The starting design was a 67-residue minibinder whose first two helices lay against the target, an HPt domain-containing protein from Eubacteriales.

Target sequence: MVDFHKLRELGFDSENAKERFLGSEEFYFSCMKIYIRANDIAKLTELCRACDWENALECVHTMKGSTGNLALYGLYSHYSAMTDLFRSGEPLKAASLLPEAQEMEEKMRSAAGFYSAPEDV

Starting binder sequence: DEDLIKEILEVAQIGVEFLKNMDPEIRRKAIKQMEEIVGFFAKMAGGDKERIEYVKKFFKDEFEELD

Folding the sequences together gives this model.
Amino acid sequence: MVDFHKLRELGFDSENAKERFLGSEEFYFSCMKIYIRANDIAKLTELCRACDWENALECVHTMKGSTGNLALYGLYSHYSAMTDLFRSGEPLKAASLLPEAQEMEEKMRSAAGFYSAPEDV
Amino acid sequence: DEDLIKEILEVAQIGVEFLKNMDPEIRRKAIKQMEEIVGFFAKMAGGDKERIEYVKKFFKDEFEELD
Repeated sequence: MVDFHKLRELGFDSENAKERFLGSEEFYFSCMKIYIRANDIAKLTELCRACDWENALECVHTMKGSTGNLALYGLYSHYSAMTDLFRSGEPLKAASLLPEAQEMEEKMRSAAGFYSAPEDV
Repeated sequence: DEDLIKEILEVAQIGVEFLKNMDPEIRRKAIKQMEEIVGFFAKMAGGDKERIEYVKKFFKDEFEELD
């Protein structure tokens, strides 16, 4: 069951999402499921631990695009800030934002972890 | 990841079915918009150029006659 109240706390913009996904809730949540299953937050975490800043920048820049497409503007804004810090040569400052990103990603999964999937048959 | 690519193809099919039910007058713009979204998520899912082109071709093949 989708918790839209939690999604809105993460900056979900339902009107923007409806415009982007042509009013199709099924299409929107199918794309959100893909983002969640890609598990980019785990990849970003590993890259930051390895101090692989070039690949961390690429990863978080993709996450910025994903969350922007999904109209999750709290996450989008956070990843935009991380992207800017990586690009300005401040990778340790960018990585310091990772714990909050992890919390927001878990809240998003909790809010969304219920849209019906074929495998529940 | 091959499992994610398989899922994005299923998502593309959801998009195709939704578009087939749309008003033809607005459908061409909607096709382009959905193709861009599906293409983005195919790339995000680890798709290389070949897999991204396959997903885009999937949309073209389904709507070729609607042009």

On the binder's first helix, L4, E7, I8, V11, I14 and F18 followed the target from A38 back to the loop holding L22 and S24, with E7 forming a salt bridge to target R37. On its second helix, M34, I37 and V38 gathered around target F27, and Q33 hydrogen-bonded to the backbone of target E19 and R20. Binder F40, F41 and M44 reached the target's surface around S66 and N69.

All structures here were computed rather than measured, so every effect on binding is a prediction. Each variant was built on and compared with the best design so far, called the reference. Mutations always refer to the binder.

## Variant 1: E7Q + V11I + F41I

E7Q + V11I + F41I was a predicted regression from the starting design. No reliable pose emerged, so the new contacts could not be read. The mutations removed the charge paired with target R37, enlarged the side chain against target F27, S30 and I34, and took an aromatic ring away from target C31, N69 and L70. Any of these could have contributed.

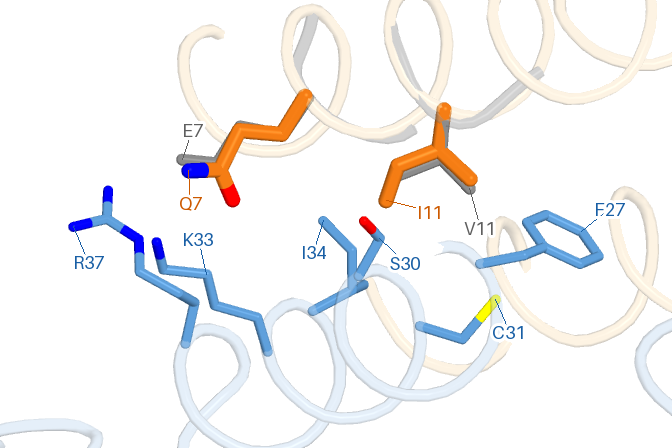
V11I and E7Q near target F27, S30, I34 and R37, with old side chains in gray, new ones in orange and target residues in blue. Each close-up shows one of several predicted models, with close polar atoms joined by dashes; the text counts only contacts that most of the models share.

## Variant 2: A30S + F41Q + A45N

After A30S + F41Q + A45N, the modeled interface was plausibly far less stable, and the binder's placement was uncertain. Binder A30 had touched target L22, while A45 had no steady contact. All three replacements were more polar, and putting an amide where F41 had met target C31 and L70 may have been especially costly.

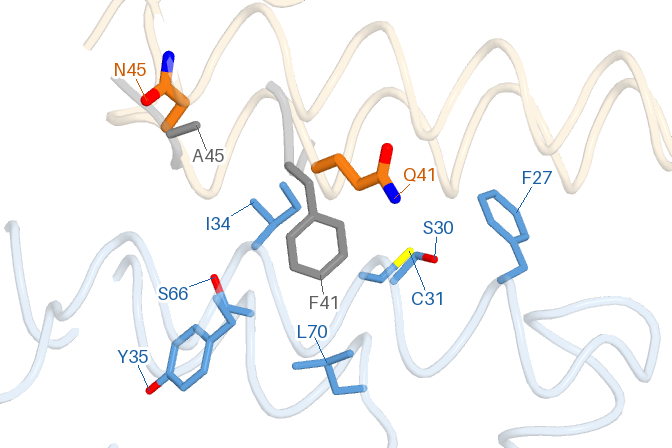
F41Q and A45N with target C31, I34, Y35, S66 and L70.

## Variant 3: Q33H + F40W

Incorporating Q33H + F40W was predicted to reduce affinity, and the complex could not be modeled with confidence. Histidine may not reproduce the hydrogen bonds from binder Q33 to the target backbone. Tryptophan may also be awkwardly large where binder F40 lay against target G65 and S66, though the two effects could not be separated.

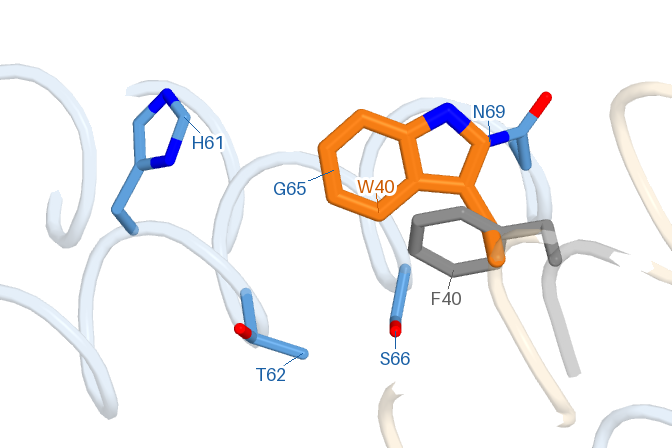
F40W beside target T62, G65, S66 and N69.

## Variant 4: F41W + R51E

F41W + R51E was a large predicted improvement and became the reference. Binder W41 kept the phenylalanine's contacts with target C31, N69 and L70, reached target I34, Y35 and S66, and hydrogen-bonded to N69. Tryptophan offers a broad ring and an NH donor, which seemed to suit this partly polar pocket.

Nearby, binder F40 shifted from target G65 toward N69, and M44 lost target I34 and A38, while binder I14 picked up target F27. Position 51, on the third helix, had no steady target contact before or after. The contacts therefore pointed to F41W, although it was never tried alone.

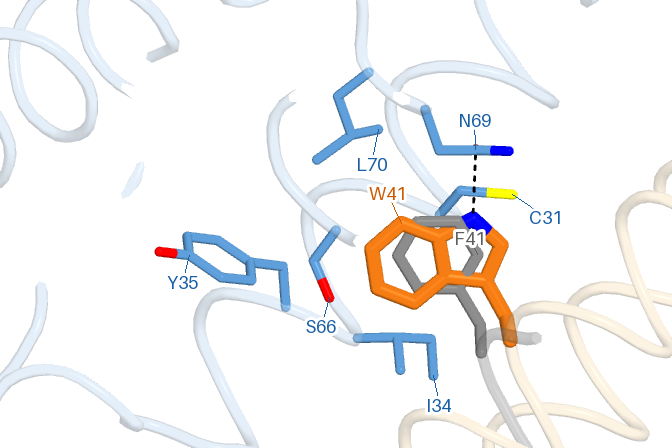
F41W among target C31, I34, Y35, S66, N69 and L70.

## Variant 5: I8F + G15E + F18W

With I8F + G15E + F18W, the interface was predicted to be much less stable. Binder F8 spread from target I34 onto F27, S30 and C31, and binder E15 hydrogen-bonded to target S24. However, W18 only grazed target L22, where F18 had rested on both L22 and S24. Binder E7 also traded its salt bridge with target R37 for one with K33. The bulkier residues may have displaced the first helix, so that new contacts came at the expense of established ones.

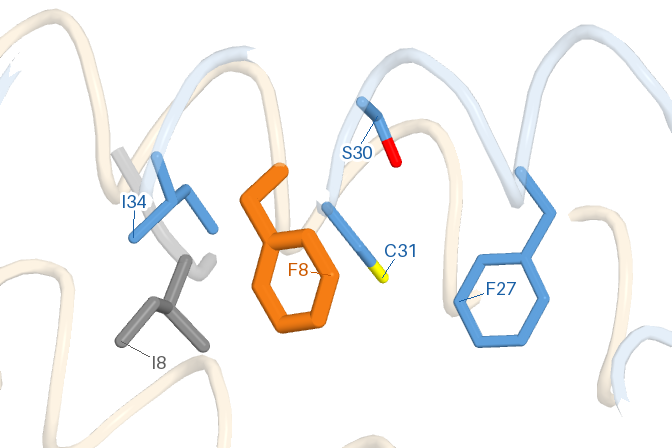
I8F with target F27, S30, C31 and I34.

## Variant 6: F18E + I37Q

Introducing F18E + I37Q was expected to weaken binding sharply. Binder E18 kept target S24 but lost L22. Binder Q37 gained a hydrogen bond to target N69 but lost F27, and the bonds from binder Q33 to the target backbone disappeared. One new polar contact was probably poor compensation for uncovering hydrophobic surface.

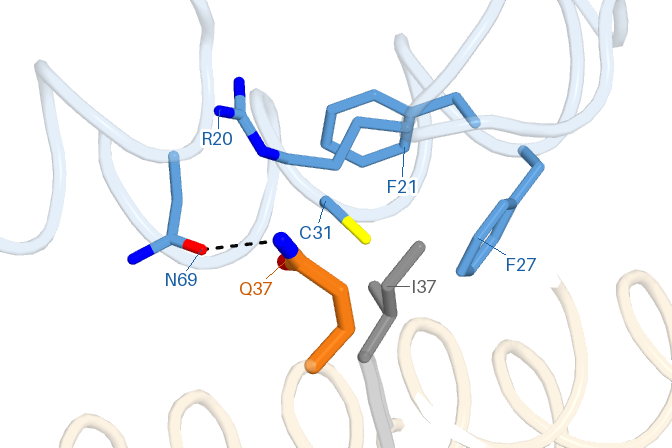
I37Q near target R20, F21, F27 and N69.

## Variant 7: I8F

I8F alone was a large computed regression from the reference. Isoleucine had packed against target I34, whereas phenylalanine now made no steady contact. Since the ring had touched the target in variant 5 and that design also fared badly, the likelier problem was the fit of a large, rigid side chain here.

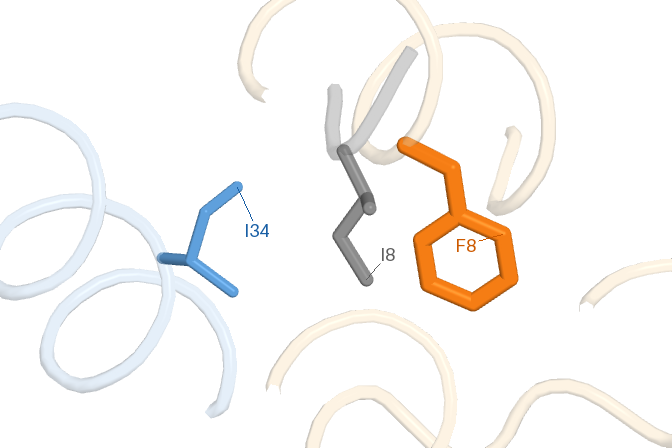
I8F beside target I34.

## Variant 8: I14A + Q33Y

The interface after I14A + Q33Y was plausibly far less stable, with no dependable pose in the model. Alanine removed most of the side chain that had covered target E26 and F27. Tyrosine replaced a slender amide that had bonded to the target backbone and touched target L22. Either loss could have loosened this end of the interface.

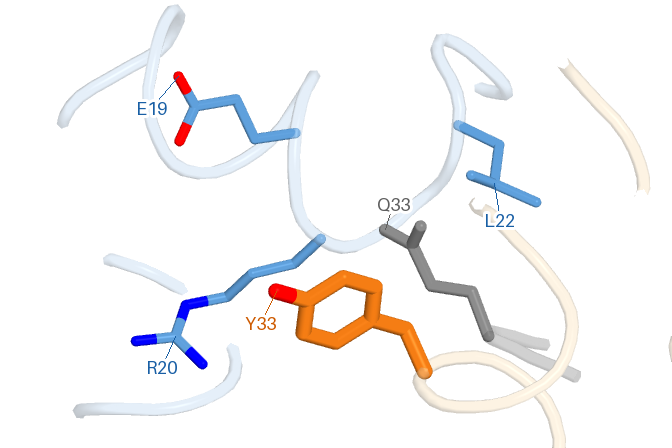
Q33Y near target E19, R20 and L22.

## Variant 9: D1S + E10D + I52V

Incorporating D1S + E10D + I52V was predicted to boost affinity, and this variant became the reference. The mutations lay at the binder's N-terminus and in its first and third helices. None of these positions touched the target steadily before or after, so the contacts did not explain the gain.

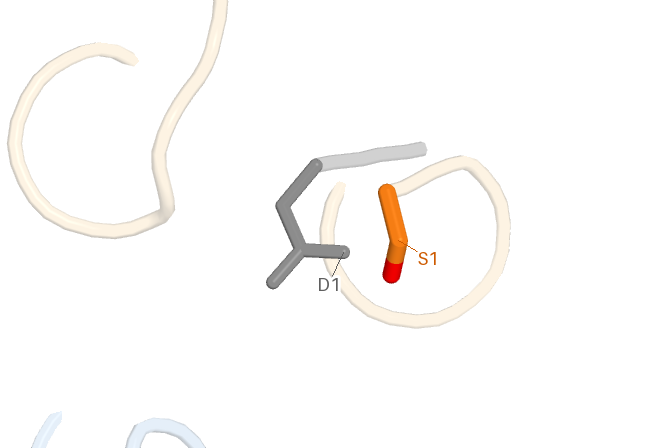
D1S, with no target residue close enough to be drawn.

## Variant 10: V11L + L19V + M34R

V11L + L19V + M34R fell far below the reference in the predictions and yielded no trustworthy pose. Binder V11 had fitted against target F27, S30 and I34, while L19 had only brushed target L22. Leucine may have crowded position 11, and arginine brought a charge to where methionine had covered the nonpolar target residues L22 and F27.

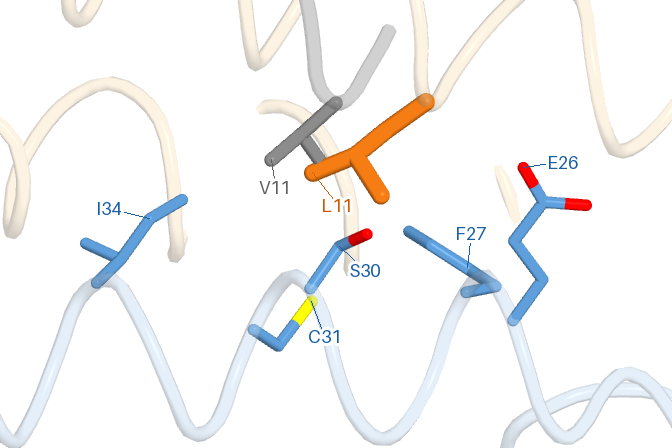
V11L with target F27, S30 and I34.

## Variant 11: L4I + E7W + F40M

After L4I + E7W + F40M, the modeled interface was much less stable, and its geometry remained unresolved. Binder L4 and E7 had both leaned on target R37, and tryptophan could not preserve the salt bridge. Methionine also removed the flat ring lying on target S66 and N69. No single cause could be assigned.

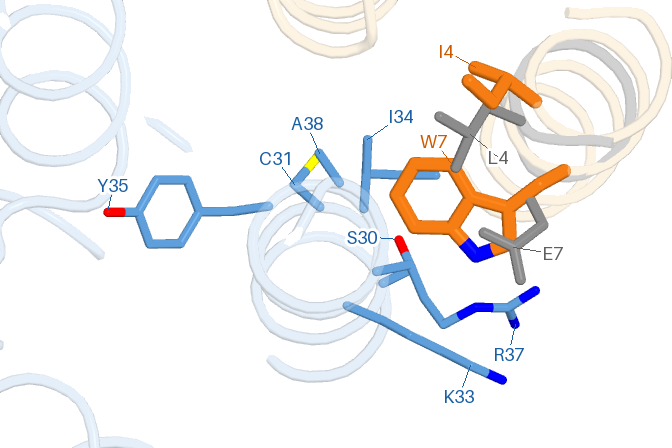
E7W and L4I near target I34, R37 and A38, with the variant laid onto the earlier design's pose.

## Variant 12: M34P + F40S + W41T

M34P + F40S + W41T was expected to reduce affinity greatly, and no convincing complex formed in the model. Serine and threonine were far too small to replace the rings of binder F40 and W41 around target S66 and N69. Proline, which lacks a backbone NH, may also have distorted the second helix.

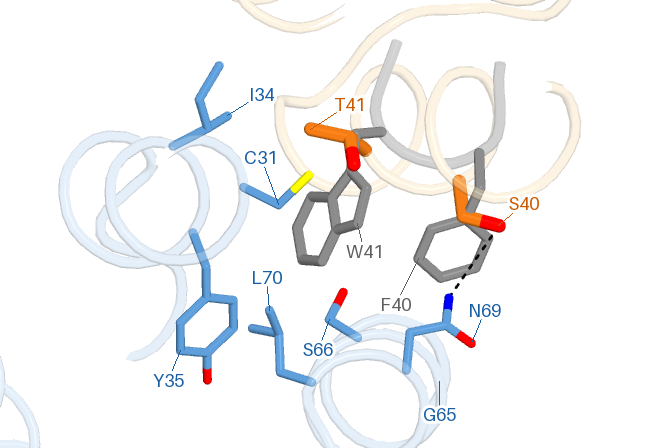
W41T and F40S with target C31, Y35, S66, N69 and L70.

## Variant 13: F18L

F18L was a predicted step back from the reference. Leucine kept target S24 and reached F27 but lost L22. Binder Q33 also lost target L22, and binder V11 lost target I34. Hydrophobicity alone seemed insufficient here, and phenylalanine's shape probably matched the target loop better.

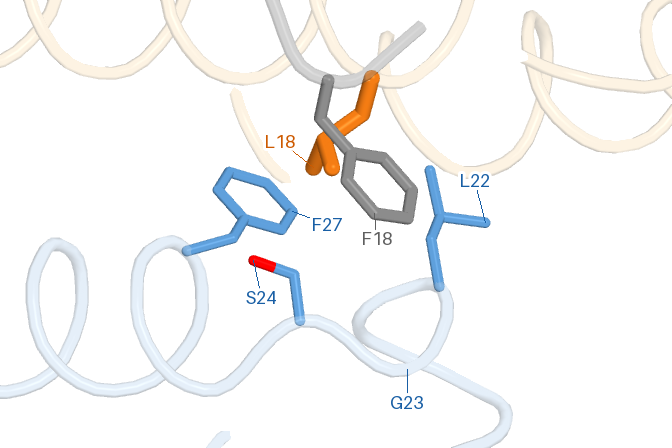
F18L beside target L22, S24 and F27.

## Variant 14: E7W + F40K

With E7W + F40K, the interface was predicted to be far less stable, and the binder could not be placed reliably. As in variant 11, the salt bridge to target R37 and the ring at binder position 40 were removed together. The repeated result suggested that at least one mattered, without showing which.

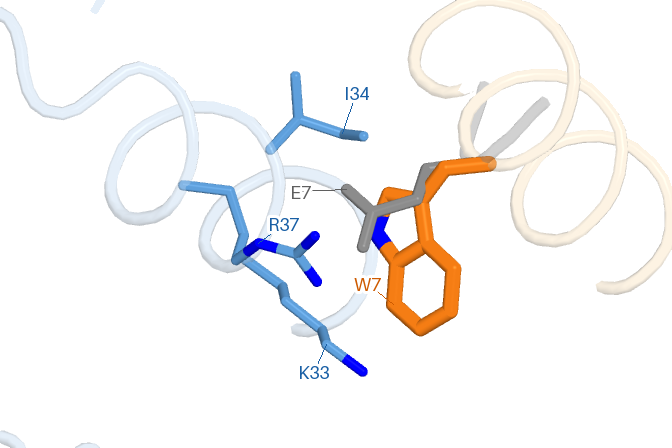
E7W near target K33, I34 and R37, with the variant laid onto the earlier design's pose.

## Variant 15: I14E

Incorporating I14E was predicted to lower affinity. Binder I14 had packed on target E26 and F27, while glutamate gave up that packing and brought its negative charge close to E26. Lost nonpolar contact and repulsion probably both contributed. A residue can rest on the carbon stem of a glutamate, so a charged neighbor need not call for a polar partner.

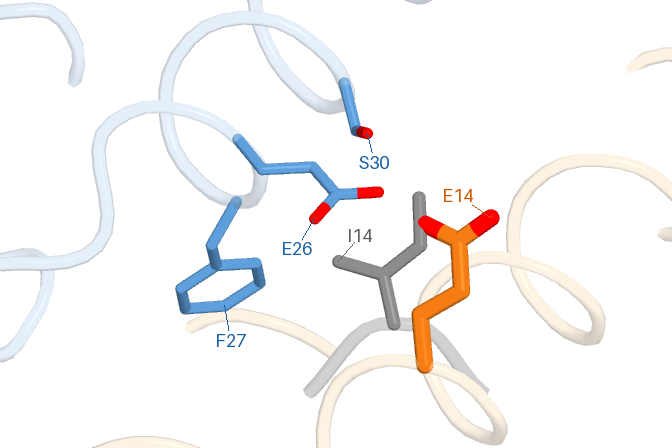
I14E beside target E26, F27 and S30.

## Variant 16: M34Y

M34Y was a predicted improvement and became the reference. Tyrosine retained methionine's contacts with target L22 and F27, added packing on target F21, and hydrogen-bonded to the F21 backbone. As the only mutation, it accounted for the gain. Its ring probably suited the hydrophobic cluster while its hydroxyl found a polar partner at the edge.

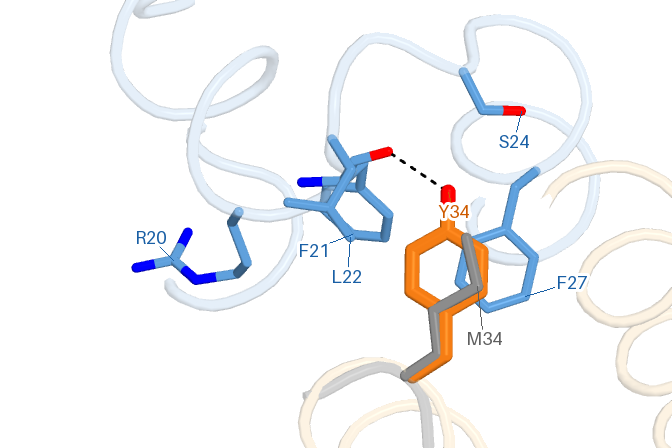
M34Y among target F21, L22 and F27.

## Variant 17: I14E + R28P + M44A

The modeled interface after I14E + R28P + M44A was far less stable. Binder E14 made no steady contact, F18 lost target S24, V11 lost target I34, and Y34 lost its backbone hydrogen bond. Position 44 only skimmed target T62 and S66 with either side chain. Position 28 stayed off the interface, but proline there may have disturbed the second helix, compounding the cost of I14E.

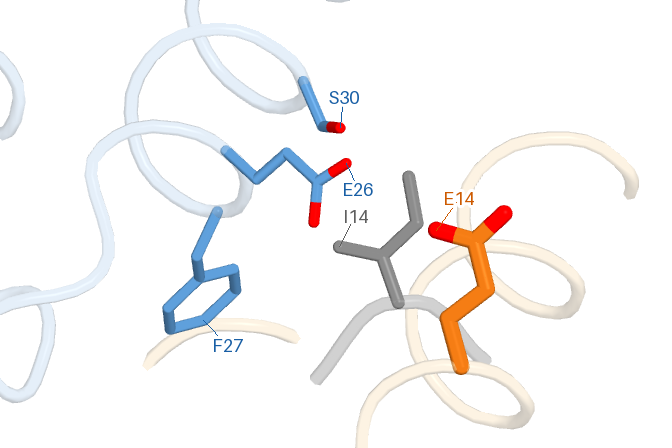
I14E with target E26, F27 and S30.

## Variant 18: I14E + Q33K

Introducing I14E + Q33K was expected to cut affinity sharply. Binder E14 again sat near the like charge of target E26. Binder K33 still touched target L22 but lost the bonds to the backbone of target E19 and R20, and neighboring Y34 lost its hold on target F21. The drop exceeded that for I14E alone, hinting that Q33 mattered too, although the reference had changed in between.

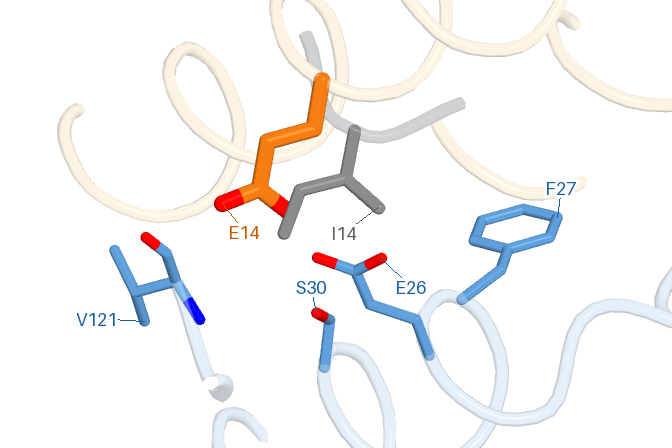
I14E near target E26 and F27.

## Variant 19: I37A

I37A was a large predicted regression and left the binding pose uncertain. Binder I37 had packed against target R20, F21 and F27. A lone methyl group probably left a gap in the middle of the interface, which suggested that this position needed hydrophobic bulk.

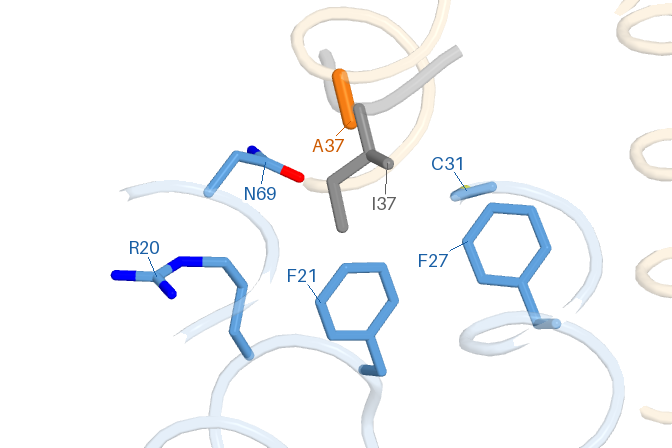
I37A near target R20, F21 and F27, with the variant laid onto the earlier design's pose.

## The resulting design

The best design was variant 16, carrying D1S + E10D + M34Y + F41W + R51E + I52V. It was predicted to bind far better than the start, with a confidently modeled interface.

Final binder sequence: SEDLIKEILDVAQIGVEFLKNMDPEIRRKAIKQYEEIVGFWAKMAGGDKEEVEYVKKFFKDEFEELD

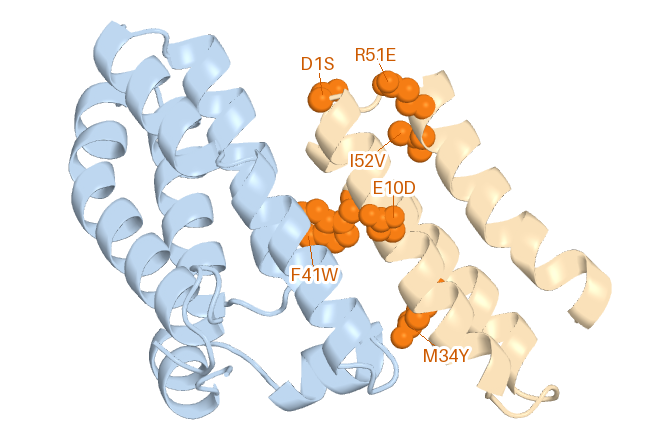
The whole final complex, with the target in pale blue, the binder in pale orange and side chains that differ from the start as orange spheres.

## What this target wants from a binder

The predictions favored two aromatic anchors on the binder's second helix, each combining packing with a hydrogen bond. Tyrosine at 34 met target F21, L22 and F27, and tryptophan at 41 filled the pocket between target C31, Y35 and N69. Between them, isoleucine at 37 and valine at 38 covered target F27.

On the first helix, the models preferred isoleucine at 8 against target I34, isoleucine at 14 over target E26 and F27, and phenylalanine at 18 on the L22 and S24 loop. They also supported keeping binder E7 opposite target R37, V11 against target F27, Q33 on the target backbone and F40 beside target S66, though these were only changed in combination.

The predictions argued against extra bulk at binder position 8, negative charge at 14, and small or polar residues at 37 and 41. Proline in the second helix appeared only in designs that fared badly. New contacts were most promising when they left the existing packing around target L22 and F27 intact.